Student: The target is PDZ domain-containing protein 8 (Pdzd8) from Drosophila melanogaster, and the binder is an antibody Fv.

The target sequence is: HQESLRRASALVSLNFVMQFLFHEFKNSNRVRKWFYRKLSIELDELISKTTTGKLLDKLTIKELELGDQFPDVKSLSVHNVELDKDEQRIENLDLLLDINYVGNFTTSIDADMVLGKKGSITLRVKQLSGMARLQFTRKPYTHWSISFLGDPELILDIESKYQGRQMQSNITNLISNQIRKAVRRKHTLPNYKLRYKP

The starting Fv is: VH: QVQLVQSGAEVKKPGASVKVSCKASGGTFSNYAIHWVRQAPGQGLEWIGYIIPMFGITGYNQKFKNRVTMTRDTSTSTAYMELSRLRSEDTAVYYCARGSYTSSGYEYFDYWGQGTTLTVSS VL: DIQMTQSPSSLSASVGDRVTITCKASQSVSYSGDSYMNWYQQKPGKAPKLLIYAASSLQSGVPSRFSGSGSGTDFTLTISPVQAEDFATYYCQQSYSDPYTFGAGTKLELK

Backbone model:
């Protein structure tokens, strides 16, 4: 497996092409709007699905920067392929990817809380690494999904403020822990069921 | 130096409620989670949940979710845990503990209250 | 929920002995090289006291005769040499995922 992928220059070429496309399109309004939309959906789910969300009136994305690098694909393998016997089309496609991201994705989120209180979080992703499963399926409808097979390596740089003042390090560390737990619950198998609509 | 002082022992009948207090001194109250842990006689430790005093945010062990309420009063640096619909198996010592986080985000309980004994009997 | 299995449930030792207590988690409590495992000491009638956090980091004020090691699912607390004041019950605790869970405890008795 690894010898075949390492010997083939296809993986090196793939990473080069992806980095090129990323740098060409990372500042496009269409790409930024897509990421804003996806992050907004996740934030709305946080508000509606958690007890903590009941203390939040509104979350606003103030900054979204995609960073300076696209994730590096260290390995890629096809785990499963299923075809539609009548149309010779792919019905299911499972890919396994070993990824390493160090591109400094950055977002800033303002929180309006109950009783007129204000908070903000600026989050930068310093590293996101792990084995991911990328799945295409046509059932029950055509879509893609992605999840990590185990807990990914996630290194975050977080700044948080409350009522305009920088929060102390223990609170910032607590917020970091909550973010890591949310990633485990939502984006890592076996907890992936919250993201799938088979 | 950080100290957590809890309210005194309670004796309750099944079906009643109890509210235990935990007063912090010698440190910053609002910036640390306050956790509650209980220990039945002759048994080990069981985590009940936490409150983050700055925001009033709570997280409860599902076992207790419909029976436990955690609150705080930041002006007196006091956390509270209320457990309702008491049963005899709720007889235990209830501890509060302060949660500290490292820069890597993992939590440990560096200071503990002295414990509050709850007896639930007919 | 992550179950924590401690062994042995009790043991006897003399002052000067080396004692090893193990804790096994039902799933990994390690992430990115960090292990979410804490160790506490509890004496009769007293609250638990933190000894070790992050599997191997010694809490301030705790004697260096206490040490912790391990990763993933398997963790060890070592006391060497055991002192008279070390008789107590020892608990491991994971802070990896909610609900936080403790081992059933290991009682150390002096001969």
């Amino acid at each position: 497996h690894q010898e075949s992928l390492r010997r083939a220059s296809a993986l090196v070429s793939l990473n080069f092409v992806m980095q090129f496309l990323f740098h060409e399109f990372k500042n496009s309004n269409r790409v930024r709007k897509w990421f804003y939309r996806k992050l907004s959906i996740e934030l709305d789910e946080l508000i509606s699905k958690t007890t903590t969300g009941k203390l939040l009136d509104k979350l606003t994305i103030k900054e979204l920067e995609l960073g300076d690098q696209f994730p590096d694909v260290k390995s890629l393998s096809v785990h499963n392929v299923e075809l539609d016997k009548d149309e010779q089309r792919i019905e299911n496609l499972d890919l396994l990817l070993d990824i390493n991201y160090v591109g400094n994705f950055t977002t800033s989120i303002d929180a309006d809380m109950v009783l007129g209180k204000k908070g903000s979080i600026t989050l930068r992703v310093k590293q996101l690494s792990g084995m991911a499963r990328l799945q295409f399926t046509r059932k029950p409808y055509t879509h893609w999904s992605i999840s990590f097979l185990g807990d990914p390596e996630l290194i975050l740089d977080i700044e948080s403020k409350y009522q305009g003042r920088q929060m102390q390090s223990n609170i910032t560390n607590l917020i970091s822990n909550q973010i890591r737990k949310a990633v485990r619950r939502k984006h890592t198998l076996p907890n992936y069921k919250l993201r799938y609509k088979p | 130096q950080v100290q957590l002082v809890q309210s005194g022992a309670e004796v309750k009948k099944p079906g009643a409620s109890v509210k235990v207090s935990c007063k912090a001194s010698g440190g910053t109250f609002s910036n640390y989670a306050i956790h509650w842990v209980r220990q039945a006689p002759g048994q080990g430790l069981e985590w009940i949940g936490y409150i983050i005093p700055m925001f009033g945010i709570t997280g409860y062990n599902q076992k207790f979710k419909n029976r436990v309420t955690m609150t705080r009063d930041t002006s007196t640096s006091t956390a509270y845990m209320e457990l309702s619909r008491l049963r005899s198996e709720d007889t235990a010592v209830y501890y509060c503990a302060r949660g500290s986080y490292t820069s890597s985000g993992y939590e440990y309980f560096d200071y503990w209250g002295q414990g509050t004994t709850l007896t639930v009997s007919s | 929920d992550i179950q924590m299995t401690q062994s042995p449930s009790s043991l006897s030792a003399s002052v000067g002995d080396r004692v090893t207590i193990t804790c096994k988690a039902s799933q990994s409590v390690s992430y990115s090289g960090d292990s979410y495992m804490n160790w506490y000491q509890q004496k009769p009638g007293k609250a638990p006291k933190l000894l070790i956090y992050a599997a191997s980091s010694l809490q301030s004020g705790v004697p260096s005769r206490f040490s912790g090691s391990g990763s993933g699912t398997d963790f060890t607390l070592t006391i060497s040499p055991v002192q008279a004041e070390d008789f107590a019950t020892y608990y491991c605790q994971q802070s990896y995922s909610d609900p936080y869970t403790f081992g059933a405890g290991t009682k150390l008795e002096l001969k």

Which site are we looking at?

Tutor: It centres on a helical stretch from target Asn170 to Arg185, with neighbouring strands, loops and another helix. All structures and outcomes here are computed rather than measured, from predictions scored at the interface. Numbering runs sequentially along each chain, without an antibody scheme. Each mutant is compared with the baseline, the best design so far. Initially that is the starting Fv, which has no reliable placement on the target.

Student: What does heavy-chain p.Met54Leu/p.Gly59Glu do?

Tutor: Predicted binding stays just as poor. These swaps put a branched hydrophobic residue and a negative charge into CDR-H2, but the placement remains uncertain, so there are no contacts to interpret.

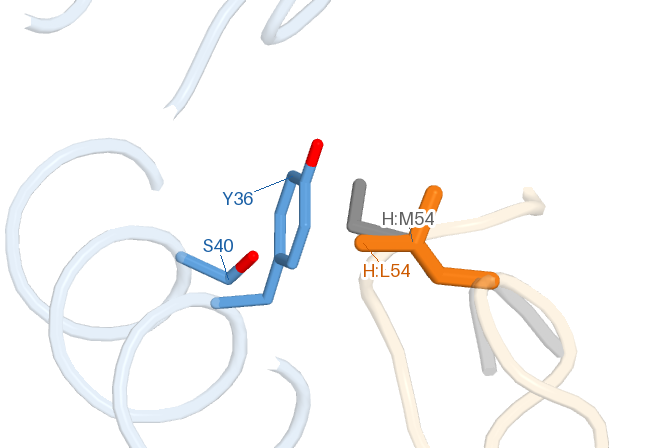
Heavy-chain p.Met54Leu near target Tyr36 and Ser40, with the old binder laid onto the new pose, the old side chain gray, the new orange and target residues blue. In every panel, a dashed line is a polar contact in that particular model; the text counts only contacts that most of the models share.

Student: And heavy-chain p.Met54Phe/p.Phe55Leu?

Tutor: It is equally poor by the score. Moving the aromatic ring one position earlier in CDR-H2 yields no trustworthy pose.

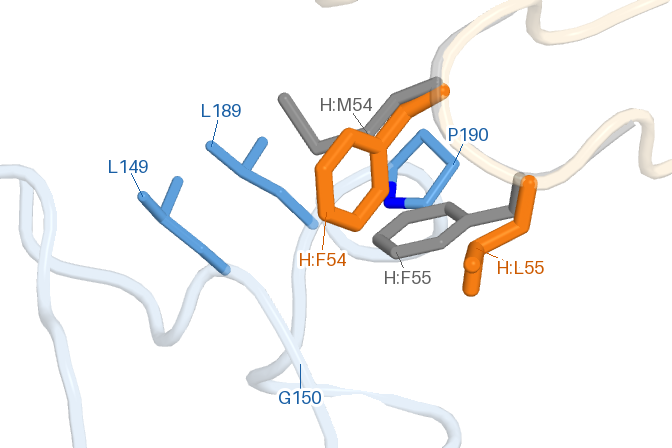
Heavy-chain p.Met54Phe/p.Phe55Leu near target Leu149, Gly150, Leu189 and Pro190, with the old binder overlaid on the new pose.

Student: What about heavy-chain p.Met54Leu/p.Thr58Pro?

Tutor: Computed binding remains as low as before. Proline restricts the backbone, but the Fv still has no settled position.

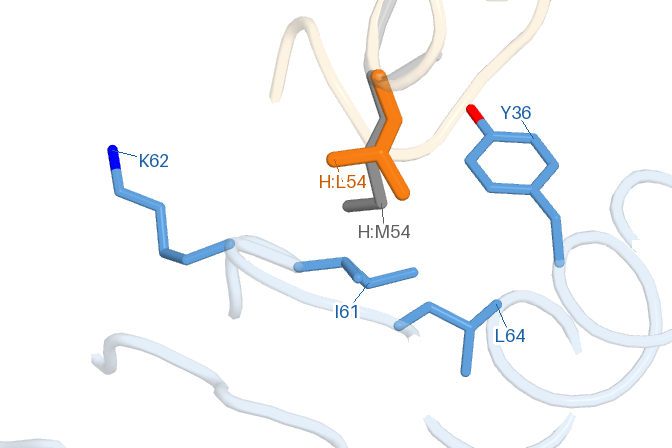
Heavy-chain p.Met54Leu near target Tyr36, Ile61, Lys62 and Leu64, with the old binder overlaid on the new pose.

Student: How does heavy-chain p.Met54Leu/p.Tyr101Phe/p.Ser104Glu fare?

Tutor: The modelled interaction is no stronger. CDR-H3 loses a hydroxyl at 101 and gains an acid at 104, and the pose stays doubtful.

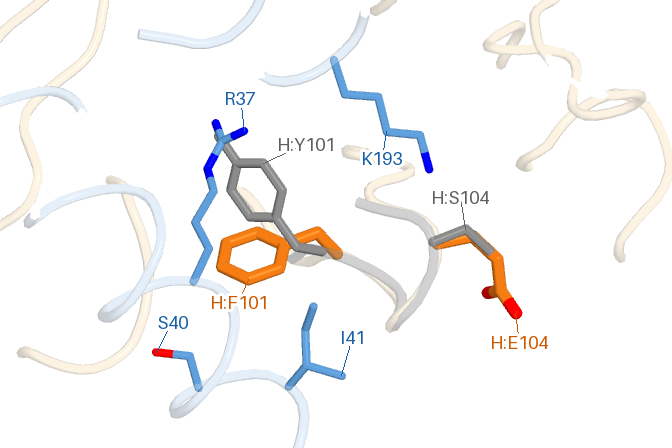
Heavy-chain p.Tyr101Phe/p.Ser104Glu near target Arg37, Ser40, Ile41 and Lys193, with the old binder overlaid on the new pose.

Student: And heavy-chain p.Met54Leu alone?

Tutor: Predicted binding is just as weak. Leucine by itself does not settle the pose, so the starting Fv remains the baseline.

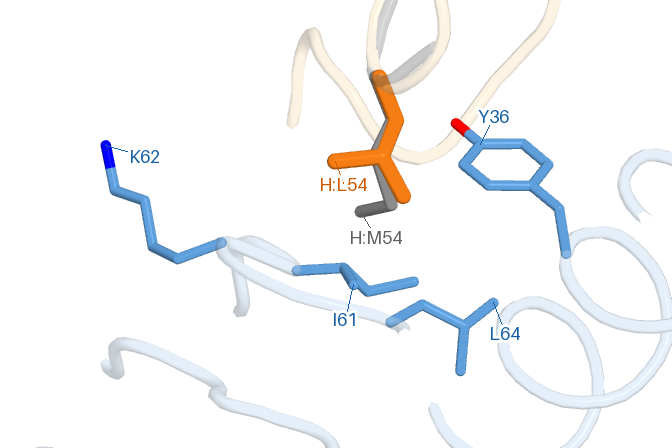
Heavy-chain p.Met54Leu beside target Tyr36, Ile61, Lys62 and Leu64, with the old binder overlaid on the new pose.

Student: What of heavy-chain p.Met54Leu/p.Phe55Trp/p.Thr58Ala/p.Gly59Asn with light-chain p.Ser97Asp?

Tutor: The modelled interaction gets far stronger, and this mutant becomes the baseline. A credible pose appears, with heavy-chain Trp55 against target Leu55, Tyr162, Met167 and Ile171, and heavy-chain Leu54 also on Ile171. Heavy-chain Ala58 only grazes target Thr51, and heavy-chain Asn59 has no consistent partner. In CDR-L3, light-chain Asp97 forms a salt bridge with target Arg185.

Tryptophan's broad ring plausibly suits that hydrophobic patch, while aspartate complements the helix's basic end. The swaps arrive together, though, so none can take the credit.

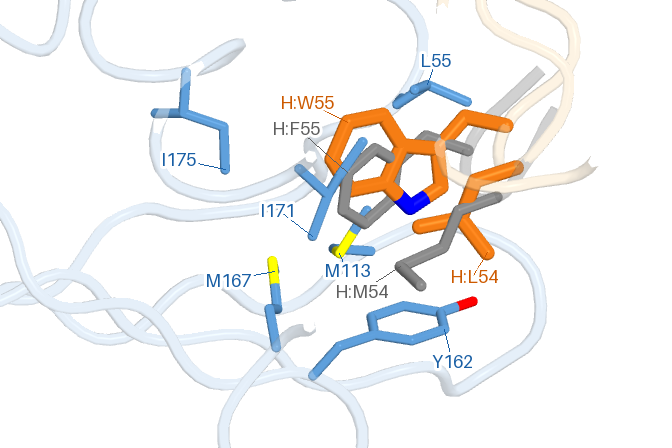
Heavy-chain p.Met54Leu/p.Phe55Trp with target Leu55, Met113, Tyr162, Met167, Ile171 and Ile175.

Student: What happens with heavy-chain p.Asn31Ser/p.Ile57Tyr?

Tutor: Computed binding goes down sharply, and the baseline stays. In the baseline, heavy-chain Asn31 in CDR-H1 rests on target Gln168 and Ile171 and makes a backbone hydrogen bond to Asn170, while heavy-chain Ile57 lies against target Thr52 and Leu55. The mutant has no dependable pose. The larger, hydroxyl-bearing tyrosine may fit badly, but that is an inference.

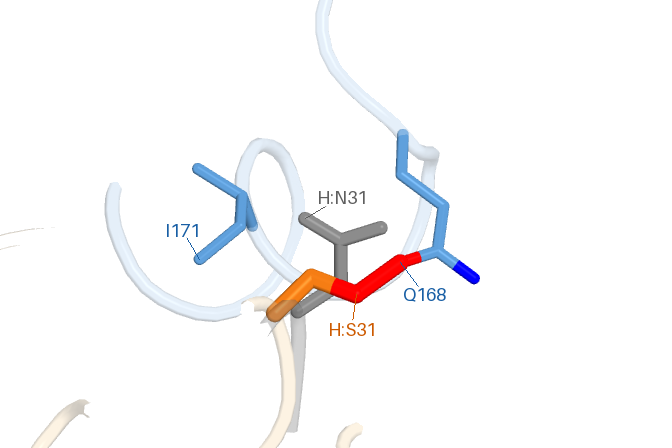
Heavy-chain p.Asn31Ser with target Gln168 and Ile171.

Student: And heavy-chain p.Ile57Phe/p.Ala58Pro with light-chain p.Ser30Arg?

Tutor: It is about level by the score and is not kept. Heavy-chain Phe57 retains isoleucine's partners, while Pro58 loses alanine's faint touch. In CDR-L1, light-chain Arg30 makes a salt bridge to target Asp151, which serine only brushes. However, heavy-chain Trp55 leaves target Leu55, and light-chain Asp34 and Tyr36 lose their polar links to target Arg180. Gains and losses may cancel.

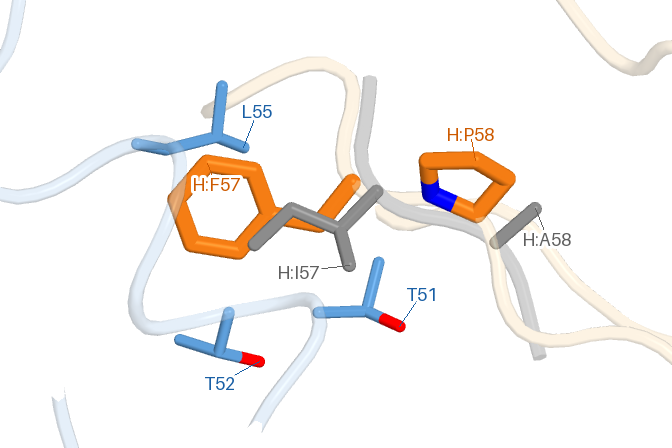
Heavy-chain p.Ile57Phe/p.Ala58Pro with target Thr51, Thr52 and Leu55.

Student: How about heavy-chain p.Ile52Asn/p.Gly105Thr with light-chain p.Ser32Met?

Tutor: Predicted binding is much weaker, so these swaps are dropped. In the baseline, heavy-chain Ile52 covers target Leu174, and the backbone of heavy-chain Gly105 bonds to target Asn177. Light-chain Ser32 touches target Glu153 and hydrogen-bonds to the Leu154 backbone. The mutant cannot be placed reliably. A polar residue facing leucine, or extra bulk at either small position, could be responsible.

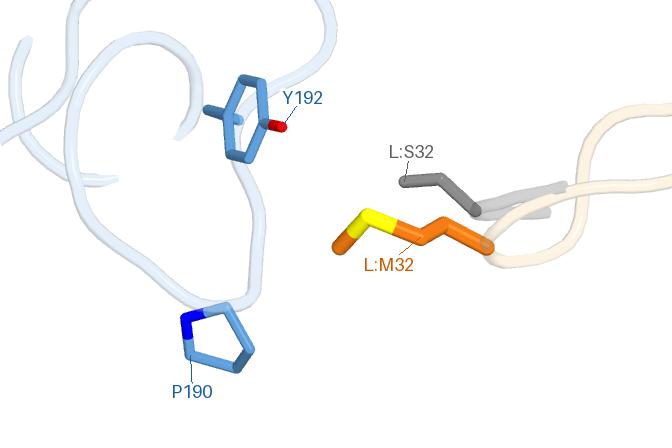
Light-chain p.Ser32Met near target Pro190 and Tyr192, with the old binder overlaid on the new pose.

Student: What does heavy-chain p.Leu54Met/p.Trp55Phe/p.Ile57Phe do?

Tutor: The modelled interaction gets slightly weaker, and the baseline holds. Heavy-chain residue 54 shifts from target Ile171 to Tyr162. Heavy-chain Phe55 trades target Leu55 for Met113, and heavy-chain Phe57 adds target Thr51. Elsewhere a hydrogen bond to target Gln168 appears, but those to Asn177 and Arg180 vanish, perhaps explaining the dip. The pose evidently survives without tryptophan.

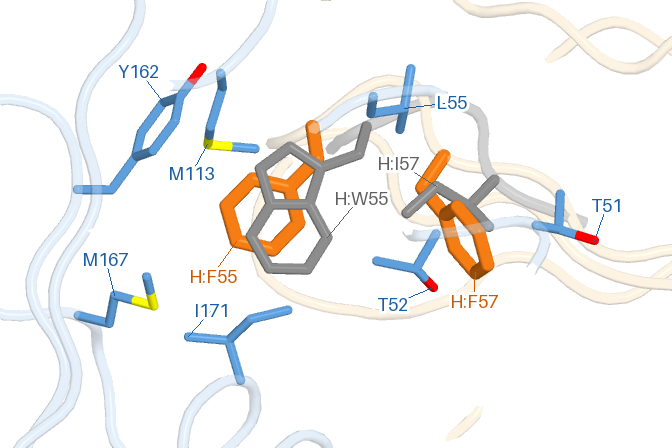
Heavy-chain p.Trp55Phe/p.Ile57Phe with target Thr51, Thr52, Leu55, Met113, Tyr162, Met167 and Ile171.

Student: And heavy-chain p.Asn31Ser with light-chain p.Ser30Arg?

Tutor: Computed binding hardly moves, so the baseline is unchanged. Heavy-chain Ser31 keeps target Gln168 and Asn170 but loses Ile171. Light-chain Arg30 again pairs with target Asp151, while light-chain Asp98 loses its salt bridge to target Lys181, among other shifts. Serine's tolerance here points toward heavy-chain Tyr57 as the earlier problem, without proving it.

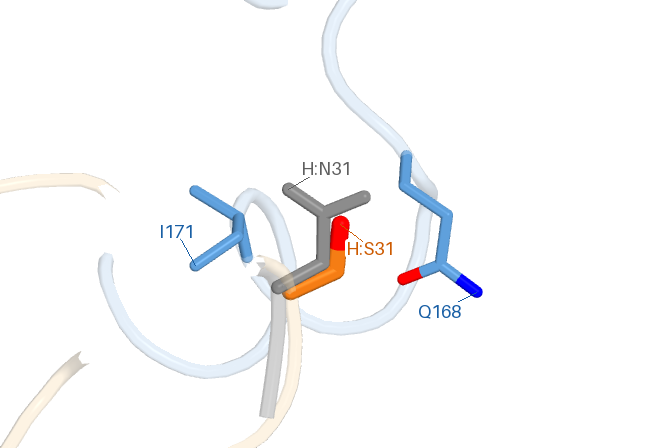
Heavy-chain p.Asn31Ser beside target Gln168 and Ile171.

Student: What about heavy-chain p.Asn31Ser with light-chain p.Tyr31Phe?

Tutor: Predicted binding is stronger, and both swaps enter the baseline. Light-chain Tyr31 lies against target Asp151, Pro152 and Arg184. Phenylalanine keeps the latter two, adds Leu154, Arg180 and Val183, and bonds to Asp151 through its backbone. Losing the hydroxyl may let the ring settle among nonpolar side chains and arginine stems.

Meanwhile, light-chain Tyr36 moves its hydrogen bond from target Arg180 to Arg184. Heavy-chain Ser31 also gains one to target Gln168, so either swap may contribute.

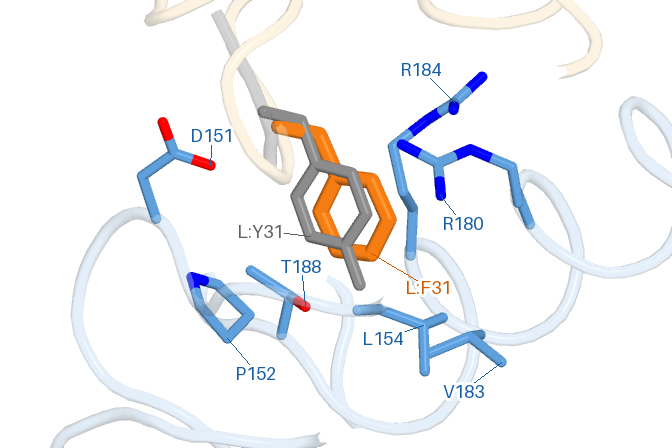
Light-chain p.Tyr31Phe with target Asp151, Pro152, Leu154, Arg180, Val183, Arg184 and Thr188.

Student: How does heavy-chain p.Leu54Ile compare?

Tutor: It is roughly equal by the score, and leucine stays. Leucine now touches target Tyr162 and Ile171, whereas isoleucine, branching nearer the backbone, reaches only Tyr162. Some hydrogen bonds elsewhere also disappear, so the contacts do not readily explain the tie.

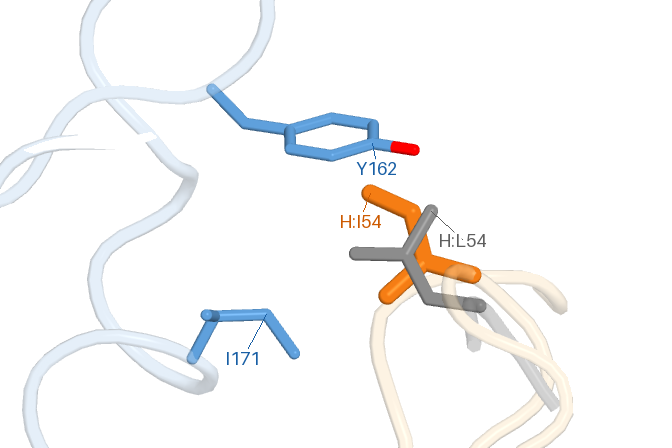
Heavy-chain p.Leu54Ile with target Tyr162 and Ile171.

Student: And heavy-chain p.Ser30Thr/p.Ala33Val?

Tutor: Computed binding goes up, and both CDR-H1 swaps are carried forward. Heavy-chain residue 30 only skims target Ile171 either way. Heavy-chain Ala33 scarcely reaches target Leu174, but valine packs against it. Filling that hydrophobic gap is the likelier explanation, although valine is not tested alone.

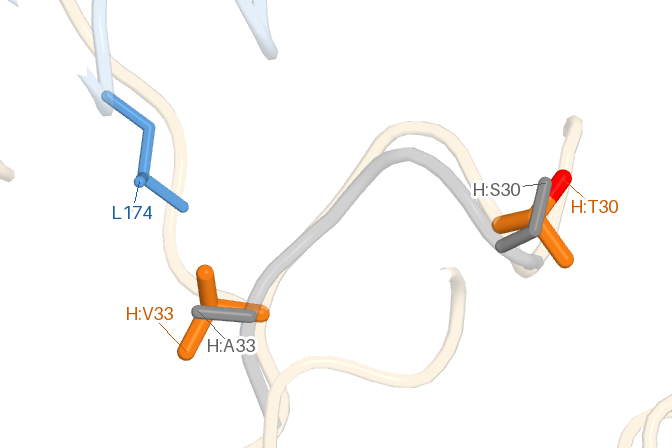
Heavy-chain p.Ser30Thr/p.Ala33Val with target Leu174.

Student: What does light-chain p.Ser32Met do by itself?

Tutor: It is inferior by the score, so serine stays. Methionine adds packing against target Pro152, Arg180 and Val183, but gives up Glu153 and serine's hydrogen bond to the Leu154 backbone. Light-chain Phe31 also loses target Leu154 and Arg180, and light-chain Tyr36 loses its bond to target Arg184. The longer side chain seems to compete with the neighbouring ring while sacrificing a useful hydroxyl.

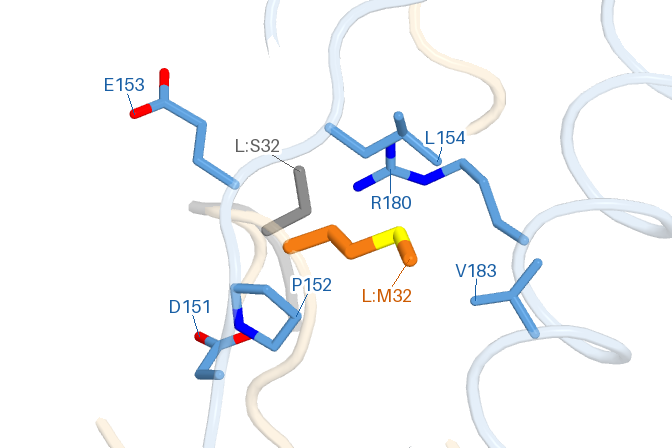
Light-chain p.Ser32Met with target Asp151, Pro152, Glu153, Leu154, Arg180 and Val183.

Student: And light-chain p.Ser30Arg by itself?

Tutor: The modelled interaction gets slightly stronger, making this the baseline. Where serine hardly meets target Asp151, arginine lies against it and forms a salt bridge. Heavy-chain Leu54 also picks up target Tyr162. The charge pairing probably offers only a small benefit, which fits its showing no net gain in the earlier combinations.

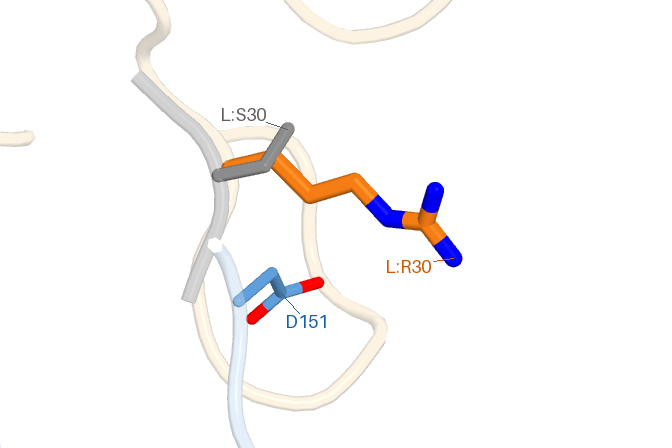
Light-chain p.Ser30Arg with target Asp151.

Student: What about heavy-chain p.Tyr101Leu?

Tutor: Predicted binding is about the same, and tyrosine is retained. Both residues lie against target Asn173, Leu174 and Asn177 and bond through their backbone to Asn170. Leucine adds a backbone bond to Asn173, and a few contacts form elsewhere, while CDR-L1 loses some packing. An aromatic ring appears dispensable here.

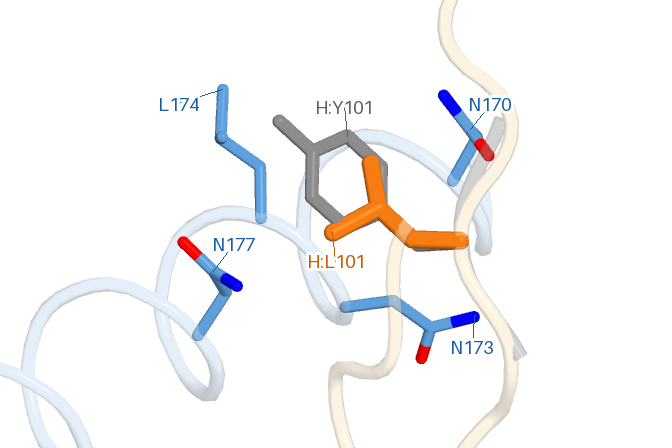
Heavy-chain p.Tyr101Leu with target Asn170, Asn173, Leu174 and Asn177.

Student: Which design comes out best overall?

Tutor: The one carrying heavy-chain p.Ser30Thr/p.Asn31Ser/p.Ala33Val/p.Met54Leu/p.Phe55Trp/p.Thr58Ala/p.Gly59Asn and light-chain p.Ser30Arg/p.Tyr31Phe/p.Ser97Asp. Its predicted binding is far stronger than the starting Fv's, though confidence in the interface is only moderate.

Its sequence is: VH: QVQLVQSGAEVKKPGASVKVSCKASGGTFTSYVIHWVRQAPGQGLEWIGYIIPLWGIANYNQKFKNRVTMTRDTSTSTAYMELSRLRSEDTAVYYCARGSYTSSGYEYFDYWGQGTTLTVSS VL: DIQMTQSPSSLSASVGDRVTITCKASQSVRFSGDSYMNWYQQKPGKAPKLLIYAASSLQSGVPSRFSGSGSGTDFTLTISPVQAEDFATYYCQQSYDDPYTFGAGTKLELK

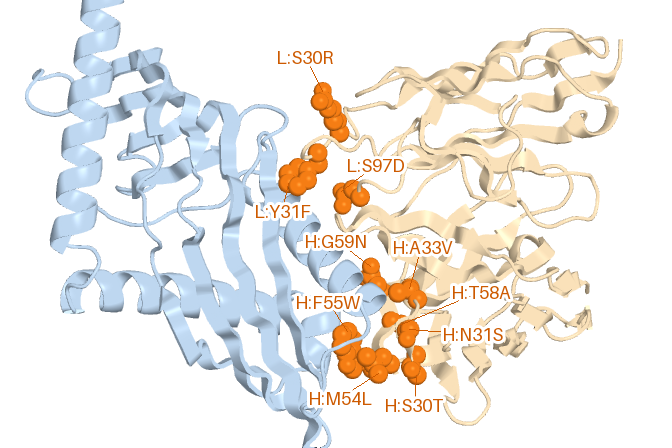
The whole final complex, with the target pale blue, the binder pale orange and side chains that differ from the start as orange spheres.

Student: So what does this target want from a binder?

Tutor: The predictions favor hydrophobic heavy-chain side chains over the target's nonpolar patch: Leu54 and Trp55 around target Tyr162 and Ile171, Ile57 on target Leu55, and Val33 and Ile52 on target Leu174. CDR-H3 holds the helix largely through backbone hydrogen bonds, with tyrosine or leucine serving at heavy-chain 101.

On the light chain, they favor a nonpolar ring at 31 beside a small hydrogen-bonding serine at 32. Complementary charges surround them, with light-chain Arg30, Asp34, Asp97 and Asp98 facing target Asp151, Arg180, Arg185 and Lys181, respectively.

They disfavor methionine at light-chain 32, despite its extra packing. Heavy-chain Asn52, Tyr57 and Thr105 also call for caution, although each appears only alongside other swaps, so its individual cost is unknown.